# Mutations in a minibinder against a CheC-like protein

The target was a CheC-like protein domain-containing protein from Eubacteriales.

Target sequence: MNFECDKLNVFREISNIGSGNASTSLGMMLNEIVDIGIPKSDLISFSDITNSYDSPEELVVGTVLQLSGDMEGFILVIMKLDSAINLLSKVTGNNLEFDKEDYDLVRKELSSIGEICNILCGTYLTAISDMTSLSIDPSIPYFSVDMVRAIMNLPISLYGPVSDSILCIETDFFTTDNNIEGKYYFIPKVESCEKLLSSLGFAC

Starting binder: MSRIDEVASNLIKILEMQFGDASEFVVESPEDAKRFFSELAARSKSSWKKRQYERFLALLDKLERLSER

Here is the predicted structure of the unmutated complex.
């Protein structure tokens, strides 16, 4: 799929509005300002996604929602482990500490991050639905503590074999002190990209 | 007001952002919010809305347990 530069800007704006809503809801939970970065939108190869992290073996917390209905795609929230712990500590008002090497315990104790991120994805999705007038149904969330490559393998394995590239819109979010930070990913299925564009008045 | 009370109050506002159903409800305690989400889940005919109300309830339960540690 080839996109003109102005079409990529439309997907960046979709992500900006969705990420803005998600970060507003996160800021409400934290009683803090949560800012977003400029969305990065590219048609990317499968190997390029994992190169954006400092170490390919670093454990992160990922929450994945699959989208169906008037469009298909994925919304993901990925946070470093320390950011996820800081998020829960802030929300509960407690200084939470976990044995990070006990992976079964970490997955159990951080499962509420999956619920928080599901709420963020819900506000992200509502912004997209309002903007496009599309009826979009999210799955139940898939929560994981794993390497980024493993978390991203689900959308990659579903979409990659049938396409040379996938459209991936990445947006950073962060608190002022950067103690809590992460990334939103919006990955519309290729067949849904033209429907998203036409819903906003752009020629397919 | 405790941190969990603040979170419960803000979850009602976030619910309104998602569905528009709760704009005038005033939450005075986490127990009020849980009752509200339970009632909305029981009455909802939309499977997505029902799942979201149940997840808001589950989140409050998890956060309360973490805050007591």
């Amino acid at each position: 799929m080839n996109f003109e530069c102005d079409k990529l800007n439309v997907f960046r704006e979709i992500s900006n509005i969705g990420s803005g809503n998600a970060s507003t809801s996160l800021g409400m939970m934290l009683n803090e300002i949560v800012d977003i970065g400029i969305p990065k939108s590219d048609l990317i190869s499968f190997s390029d996604i994992t190169n954006s992290y400092d170490s390919p073996e670093e454990l992160v917390v990922g929450t994945v929602l699959q989208l169906s209905g008037d469009m298909e795609g994925f919304i993901l929230v990925i946070m470093k482990l320390d950011s996820a712990i800081n998020l829960l500590s802030k929300v509960t008002g407690n200084n939470l500490e976990f044995d990070k090497e006990d992976y079964d315990l970490v997955r159990k104790e951080l499962s509420s991050i999956g619920e928080i991120c599901n709420i963020l994805c819900g506000t992200y999705l509502t912004a997209i639905s309002d903007m496009t007038s599309l009826s979009i149904d999210p799955s139940i969330p898939y929560f994981s503590v794993d390497m980024v490559r493993a978390i991203m393998n689900l959308p990659i394995s579903l979409y990659g074999p049938v396409s040379d590239s996938i459209l991936c819109i990445e947006t950073d979010f962060f608190t002022t002190d950067n103690n809590i930070e992460g990334k939103y990913y919006f990955i519309p299925k290729v067949e849904s990209c033209e429907k998203l564009l036409s819903s906003l008045g752009f020629a397919c | 007001m405790s941190r969990i009370d603040e979170v419960a109050s803000n979850l009602i506002k976030i619910l309104e952002m998602q569905f528009g159903d709760a704009s005038e409800f005033v939450v005075e305690s986490p127990e009020d919010a849980k009752r509200f989400f339970s009632e909305l889940a029981a009455r909802s005919k939309s499977s997505w809305k029902k799942r979201q109300y149940e997840r808001f309830l589950a989140l409050l339960d998890k956060l309360e347990r973490l805050s007591e540690r």

All structures and binding effects here came from computation, not experiment.

## Helices 1 and 3

Trial 1 put phenylalanine in place of the binder's Ile14 and lysine in place of its Arg51, with an unfavorable predicted effect on binding. Ile14 had nestled against target Ser25, Met28 and Met29, and Arg51 had hydrogen-bonded to the backbone of target Pro138. The variant could not be placed reliably, leaving the cause unclear.

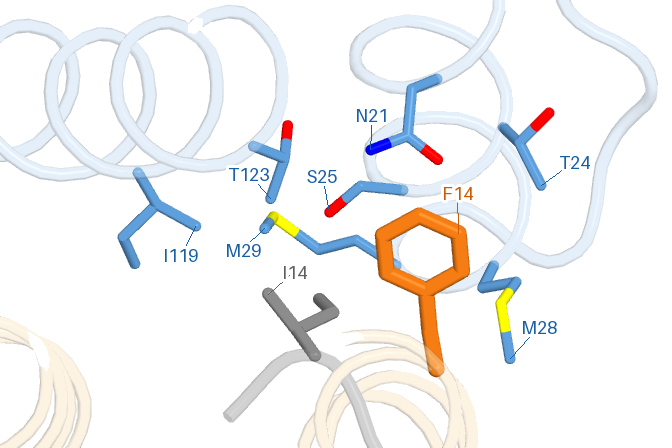
Phenylalanine in place of Ile14 near target Ser25, Met28 and Met29, with the old side chain gray, the new one orange and target residues blue. In every panel, a dashed line is a polar contact in that particular model; the description keeps to bonds found in a majority of the models.

In trial 2, threonine in place of Arg55 yielded a binder predicted to grip far more firmly. Arginine had formed a salt bridge with target Glu115 and touched Pro141. Threonine sat against target Glu115, Asn118 and Ile119 and hydrogen-bonded to Asn118, suggesting that a compact fit outweighed a flexible charge pair. This design became the parent for subsequent mutations.

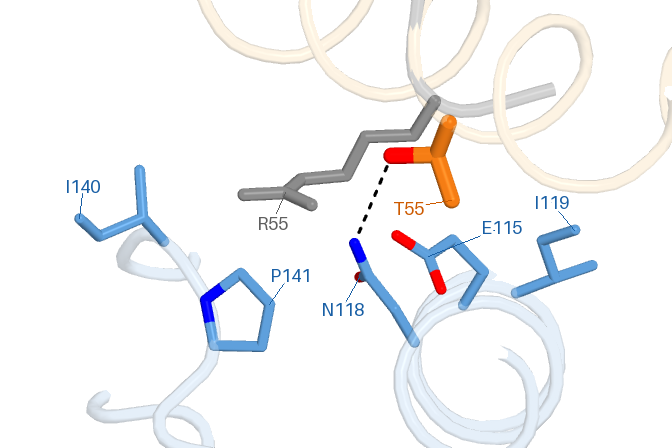
Threonine in place of Arg55, with target Glu115, Asn118 and Ile119.

With isoleucine in place of Leu63 in trial 3, predicted binding stayed about flat. Both hydrophobic isomers rested on target Val91 and Thr92, apparently serving equally well. The parent kept leucine.

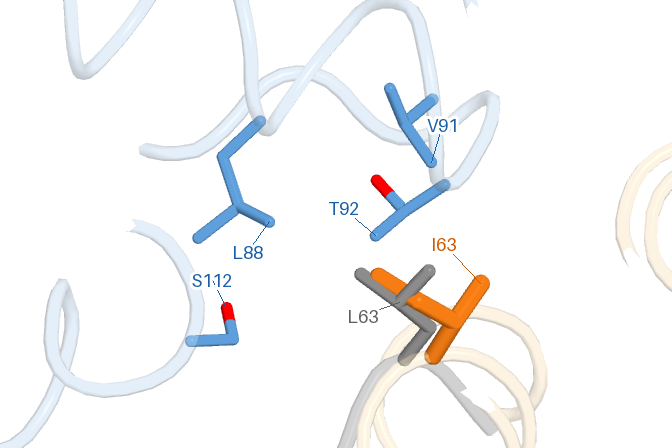
Isoleucine in place of Leu63, with target Val91 and Thr92.

Trial 4's variant, with phenylalanine in place of Trp48 and alanine in place of Ser67, was predicted to outperform the parent. The smaller ring still covered target Gly122, Leu125 and Pro138, and alanine kept the backbone hydrogen bond to target Asn94. Binder Ser47 and Gln52 gained hydrogen bonds to target Asp137 and Asn118, respectively, perhaps through closer seating of helix 3. Both mutations were carried forward, their contributions unseparated.

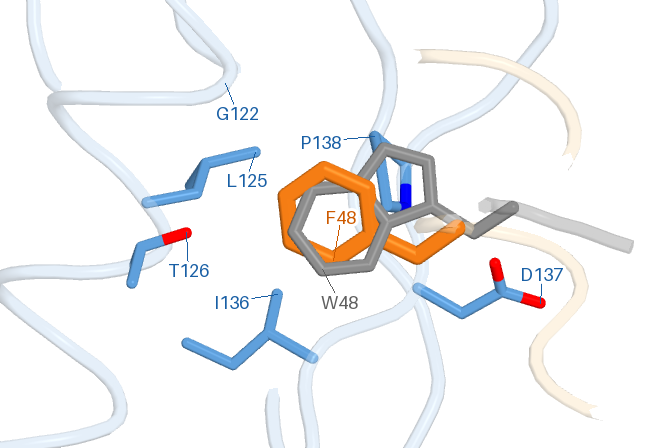
Phenylalanine in place of Trp48, with target Gly122, Leu125 and Pro138.

## Along helix 3

In trial 5, the computed effect of isoleucine in place of Gln52 was unfavorable. Glutamine had hydrogen-bonded to both the backbone and side chain of target Asn118. Isoleucine, lacking a polar group, only grazed Asn118 and Gly122, which likely explained its rejection.

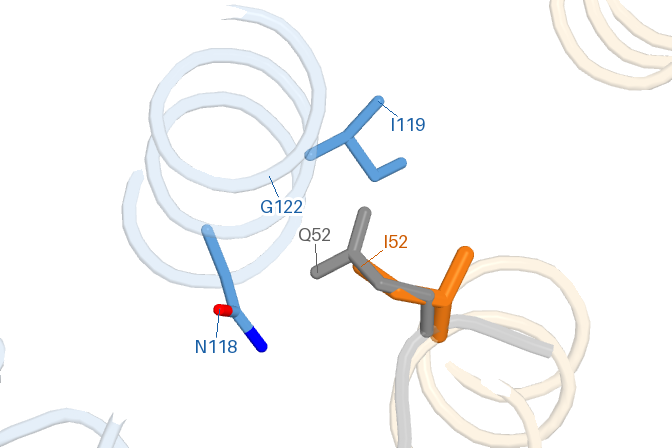
Isoleucine in place of Gln52, with target Asn118 and Gly122.

Valine in place of Leu66, in trial 6, gave a looser predicted grip and was dropped. Valine kept the contacts with target Thr92 and Asn94 and added Leu88 and Leu96, so local packing did not explain the result. Its lower helix propensity, or the lost bond between binder Ser47 and target Asp137, may have mattered.

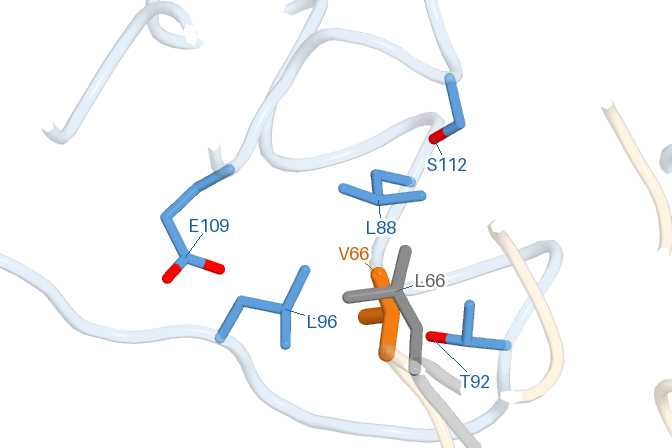
Valine in place of Leu66, with target Leu88, Thr92 and Leu96.

When trial 7 put glutamate in place of Thr55, predicted binding fell sharply. The hydrogen bond to target Asn118 and the packing against Ile119 disappeared, and the new carboxylate lay near target Glu115, where like charges probably repelled. Threonine stayed.

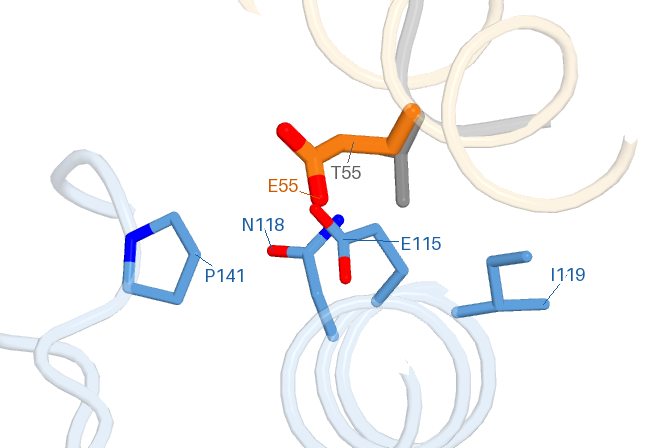
Glutamate in place of Thr55, with target Glu115, Asn118 and Ile119.

Trial 8's variant, with tyrosine in place of Phe48 and serine in place of Thr55, underperformed the parent in the prediction. Tyrosine retained target Pro138 but lost Gly122 and Leu125. Serine still bonded to target Asn118 but, without threonine's methyl group, lost the surrounding packing. Either loss could have been responsible, and neither mutation was kept.

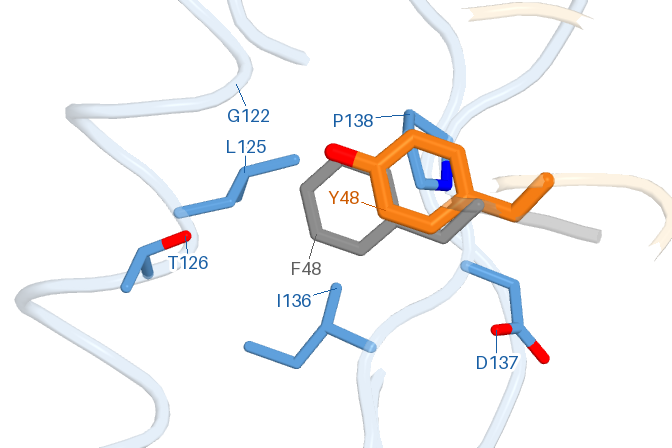
Tyrosine in place of Phe48, with target Gly122, Leu125 and Pro138.

For trial 9, glycine in place of binder Glu28 and isoleucine in place of Phe56 had an unfavorable modelled effect and were discarded. Position 28, in a loop, made no lasting target contact, and either residue at 56 leaned on target Ile119. Binder Gln18 shifted its hydrogen bond from the backbone of target Ile119 to that of Gly122, hinting at altered seating.

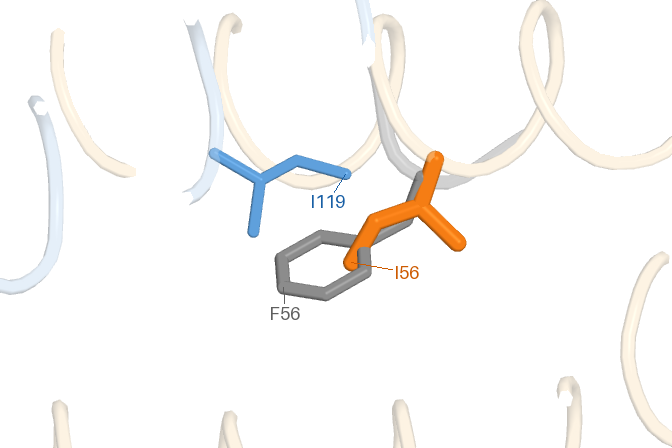
Isoleucine in place of Phe56, with target Ile119.

In trial 10, tryptophan in place of Phe48 and leucine in place of Ala67 yielded a binder expected to hold less firmly. Tryptophan covered the same target residues as phenylalanine. Leucine reached target Thr92, but binder positions 66 and 67 both lost their backbone bonds to target Asn94, possibly through crowding. The parent was retained.

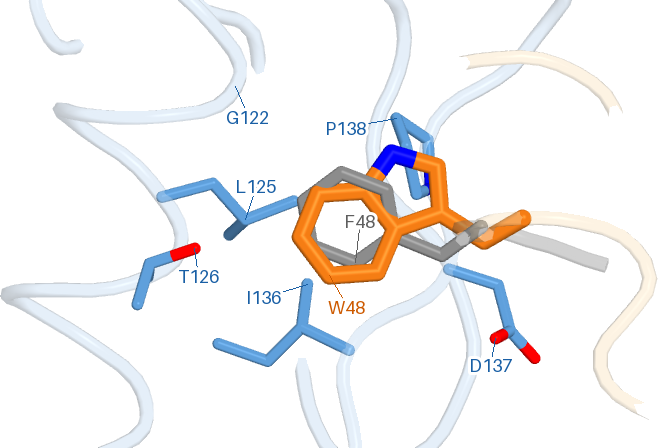
Tryptophan in place of Phe48, with target Gly122, Leu125 and Pro138.

With threonine in place of Ala58 and glutamate in place of Asp61 in trial 11, predicted binding went up. Alanine had only brushed target Glu115, whereas the larger threonine packed against it. Position 61 stayed clear of the target, though glutamate generally suits helices better than aspartate. Either could have helped, and both entered the parent.

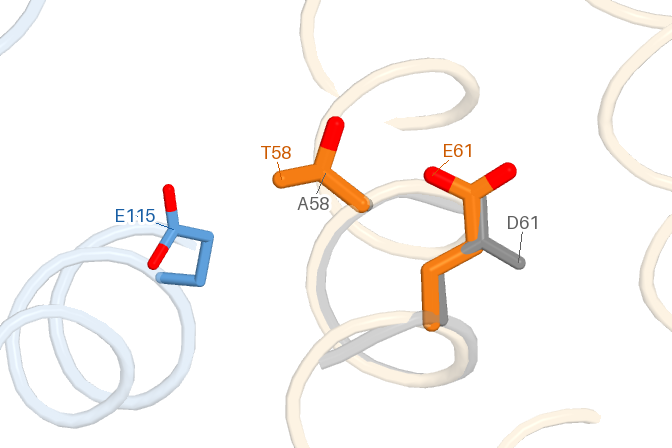
Threonine in place of Ala58 and glutamate in place of Asp61, with target Glu115.

Trial 12's variant, with isoleucine in place of Phe56 and glycine in place of Ala67, was predicted to fall far short of the parent and was dropped. Contacts with target Ile119 and Asn94 persisted, but binder Gln18 lost its hydrogen bonds to target Ile119 and Thr123. Flexible glycine may also have loosened the end of helix 3.

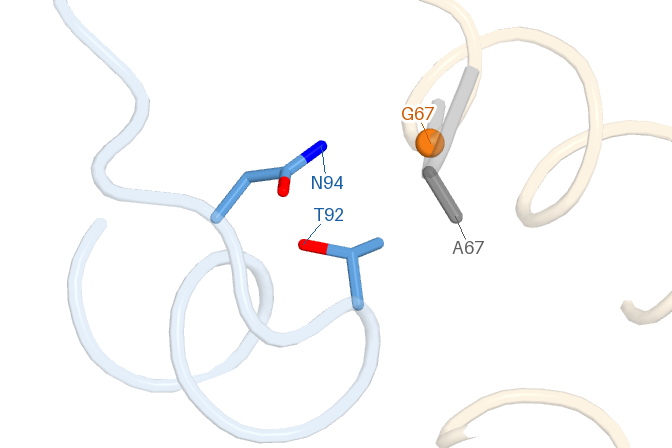
Glycine in place of Ala67, with target Thr92 and Asn94.

Trial 13 tested isoleucine in place of Phe56 alone, and its predicted effect was unfavorable. Contact with target Ile119 remained, but binder Gln18 again lost its bond to that residue's backbone. The ring, which was kept, perhaps filled this space better. The milder decline suggested that glycine had added to the loss in trial 12.

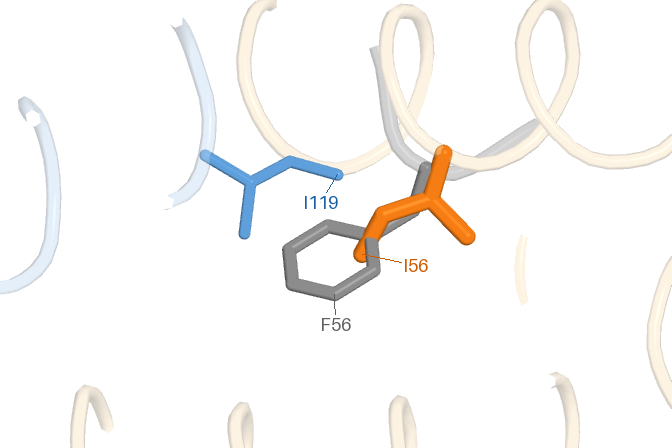
Isoleucine in place of Phe56, with target Ile119.

Tyrosine in place of Arg51 and asparagine in place of Arg69, in trial 14, gave a weaker computed grip. Tyrosine exchanged the hydrogen bond to the backbone of target Pro138 for packing on Ile140 and Pro141. Asparagine, short and neutral, lost the salt bridge to target Glu109 and merely skimmed Asn94. Either polar contact may have been missed, and both arginines stayed.

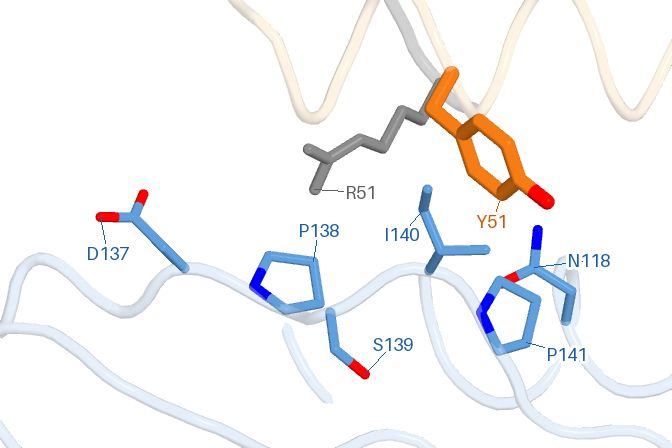
Tyrosine in place of Arg51, with target Pro138, Ile140 and Pro141.

## Helix 1 and surrounding positions

When trial 15 put lysine in place of Met17 and tyrosine in place of Glu39, predicted binding went down. Methionine had lain across target Asn21, Thr24 and Met28, whereas lysine offered only a hydrogen bond to Asn21. Position 39, on helix 2, remained off the interface, so lost packing seemed the likelier cause. Neither mutation was adopted.

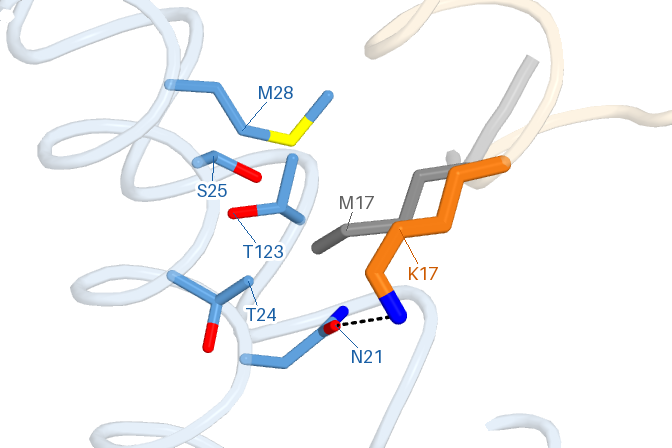
Lysine in place of Met17, with target Asn21, Thr24 and Met28.

Trial 16's variant, with threonine in place of Ser2 and asparagine in place of Glu28, roughly matched the parent's predicted binding. Neither binder loop position engaged the target before or after, and the parent was unchanged.

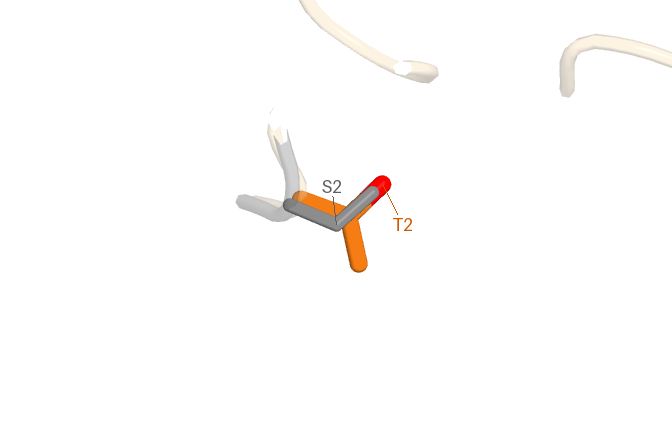
Threonine in place of Ser2, with no target residue close enough to draw.

In trial 17, lysine in place of Met17 and isoleucine in place of Phe56 had a strongly unfavorable predicted effect and were rejected. Lysine scarcely reached target Asn21 and Thr24. Isoleucine still met target Ile119, but binder Gln18 lost its bonds to Ile119 and Thr123. The drop exceeded that of trial 13, suggesting a separate cost for lysine.

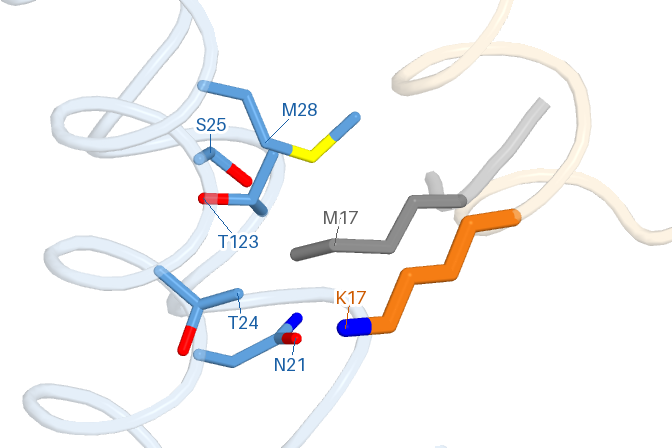
Lysine in place of Met17, with target Asn21, Thr24 and Met28.

## What the predictions favored

The best design came from trial 11 and carried Phe48, Thr55, Thr58, Glu61 and Ala67. It had a confidently modelled interface and was predicted to bind far better than the starting design.

Final binder: MSRIDEVASNLIKILEMQFGDASEFVVESPEDAKRFFSELAARSKSSFKKRQYETFLTLLEKLERLAER

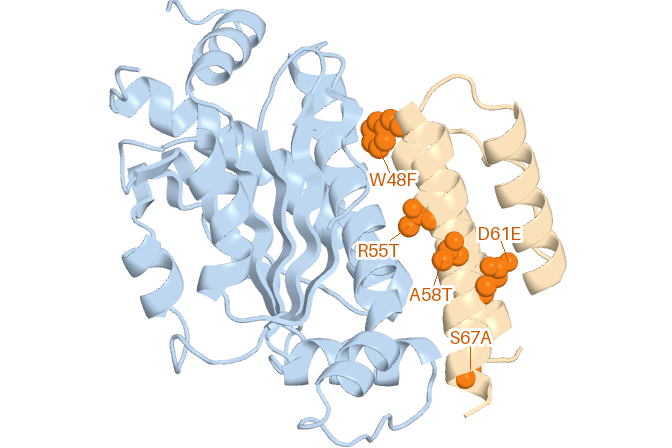
The final complex, with the target pale blue, the binder pale orange and side chains that differ from the start as orange spheres.

On helix 3, the predictions most clearly favored compact, hydroxyl-bearing threonine at 55, against target Glu115, Asn118 and Ile119. They also favored a hydrogen-bonding glutamine at 52 for target Asn118, phenylalanine at 56 for target Ile119, and leucine at 66, while either leucine or isoleucine served at 63. Phe48 with Ala67, and Thr58 with Glu61, were supported only as pairs. Binder Arg51, Lys62 and Arg69 supplied polar contacts to the target's Pro138 backbone, Glu115 and Glu109, respectively.

On helix 1, the favored design kept hydrophobic Ile14 and Met17 around target Met28, with Gln18 hydrogen-bonded to target Ile119 and Thr123.

The predictions argued against a negative charge or a long arginine at 55, isoleucine at 52 or 56, and valine at 66. Less certainly, because they were tested only alongside other mutations, they disfavored lysine at 17 and glycine or leucine at 67.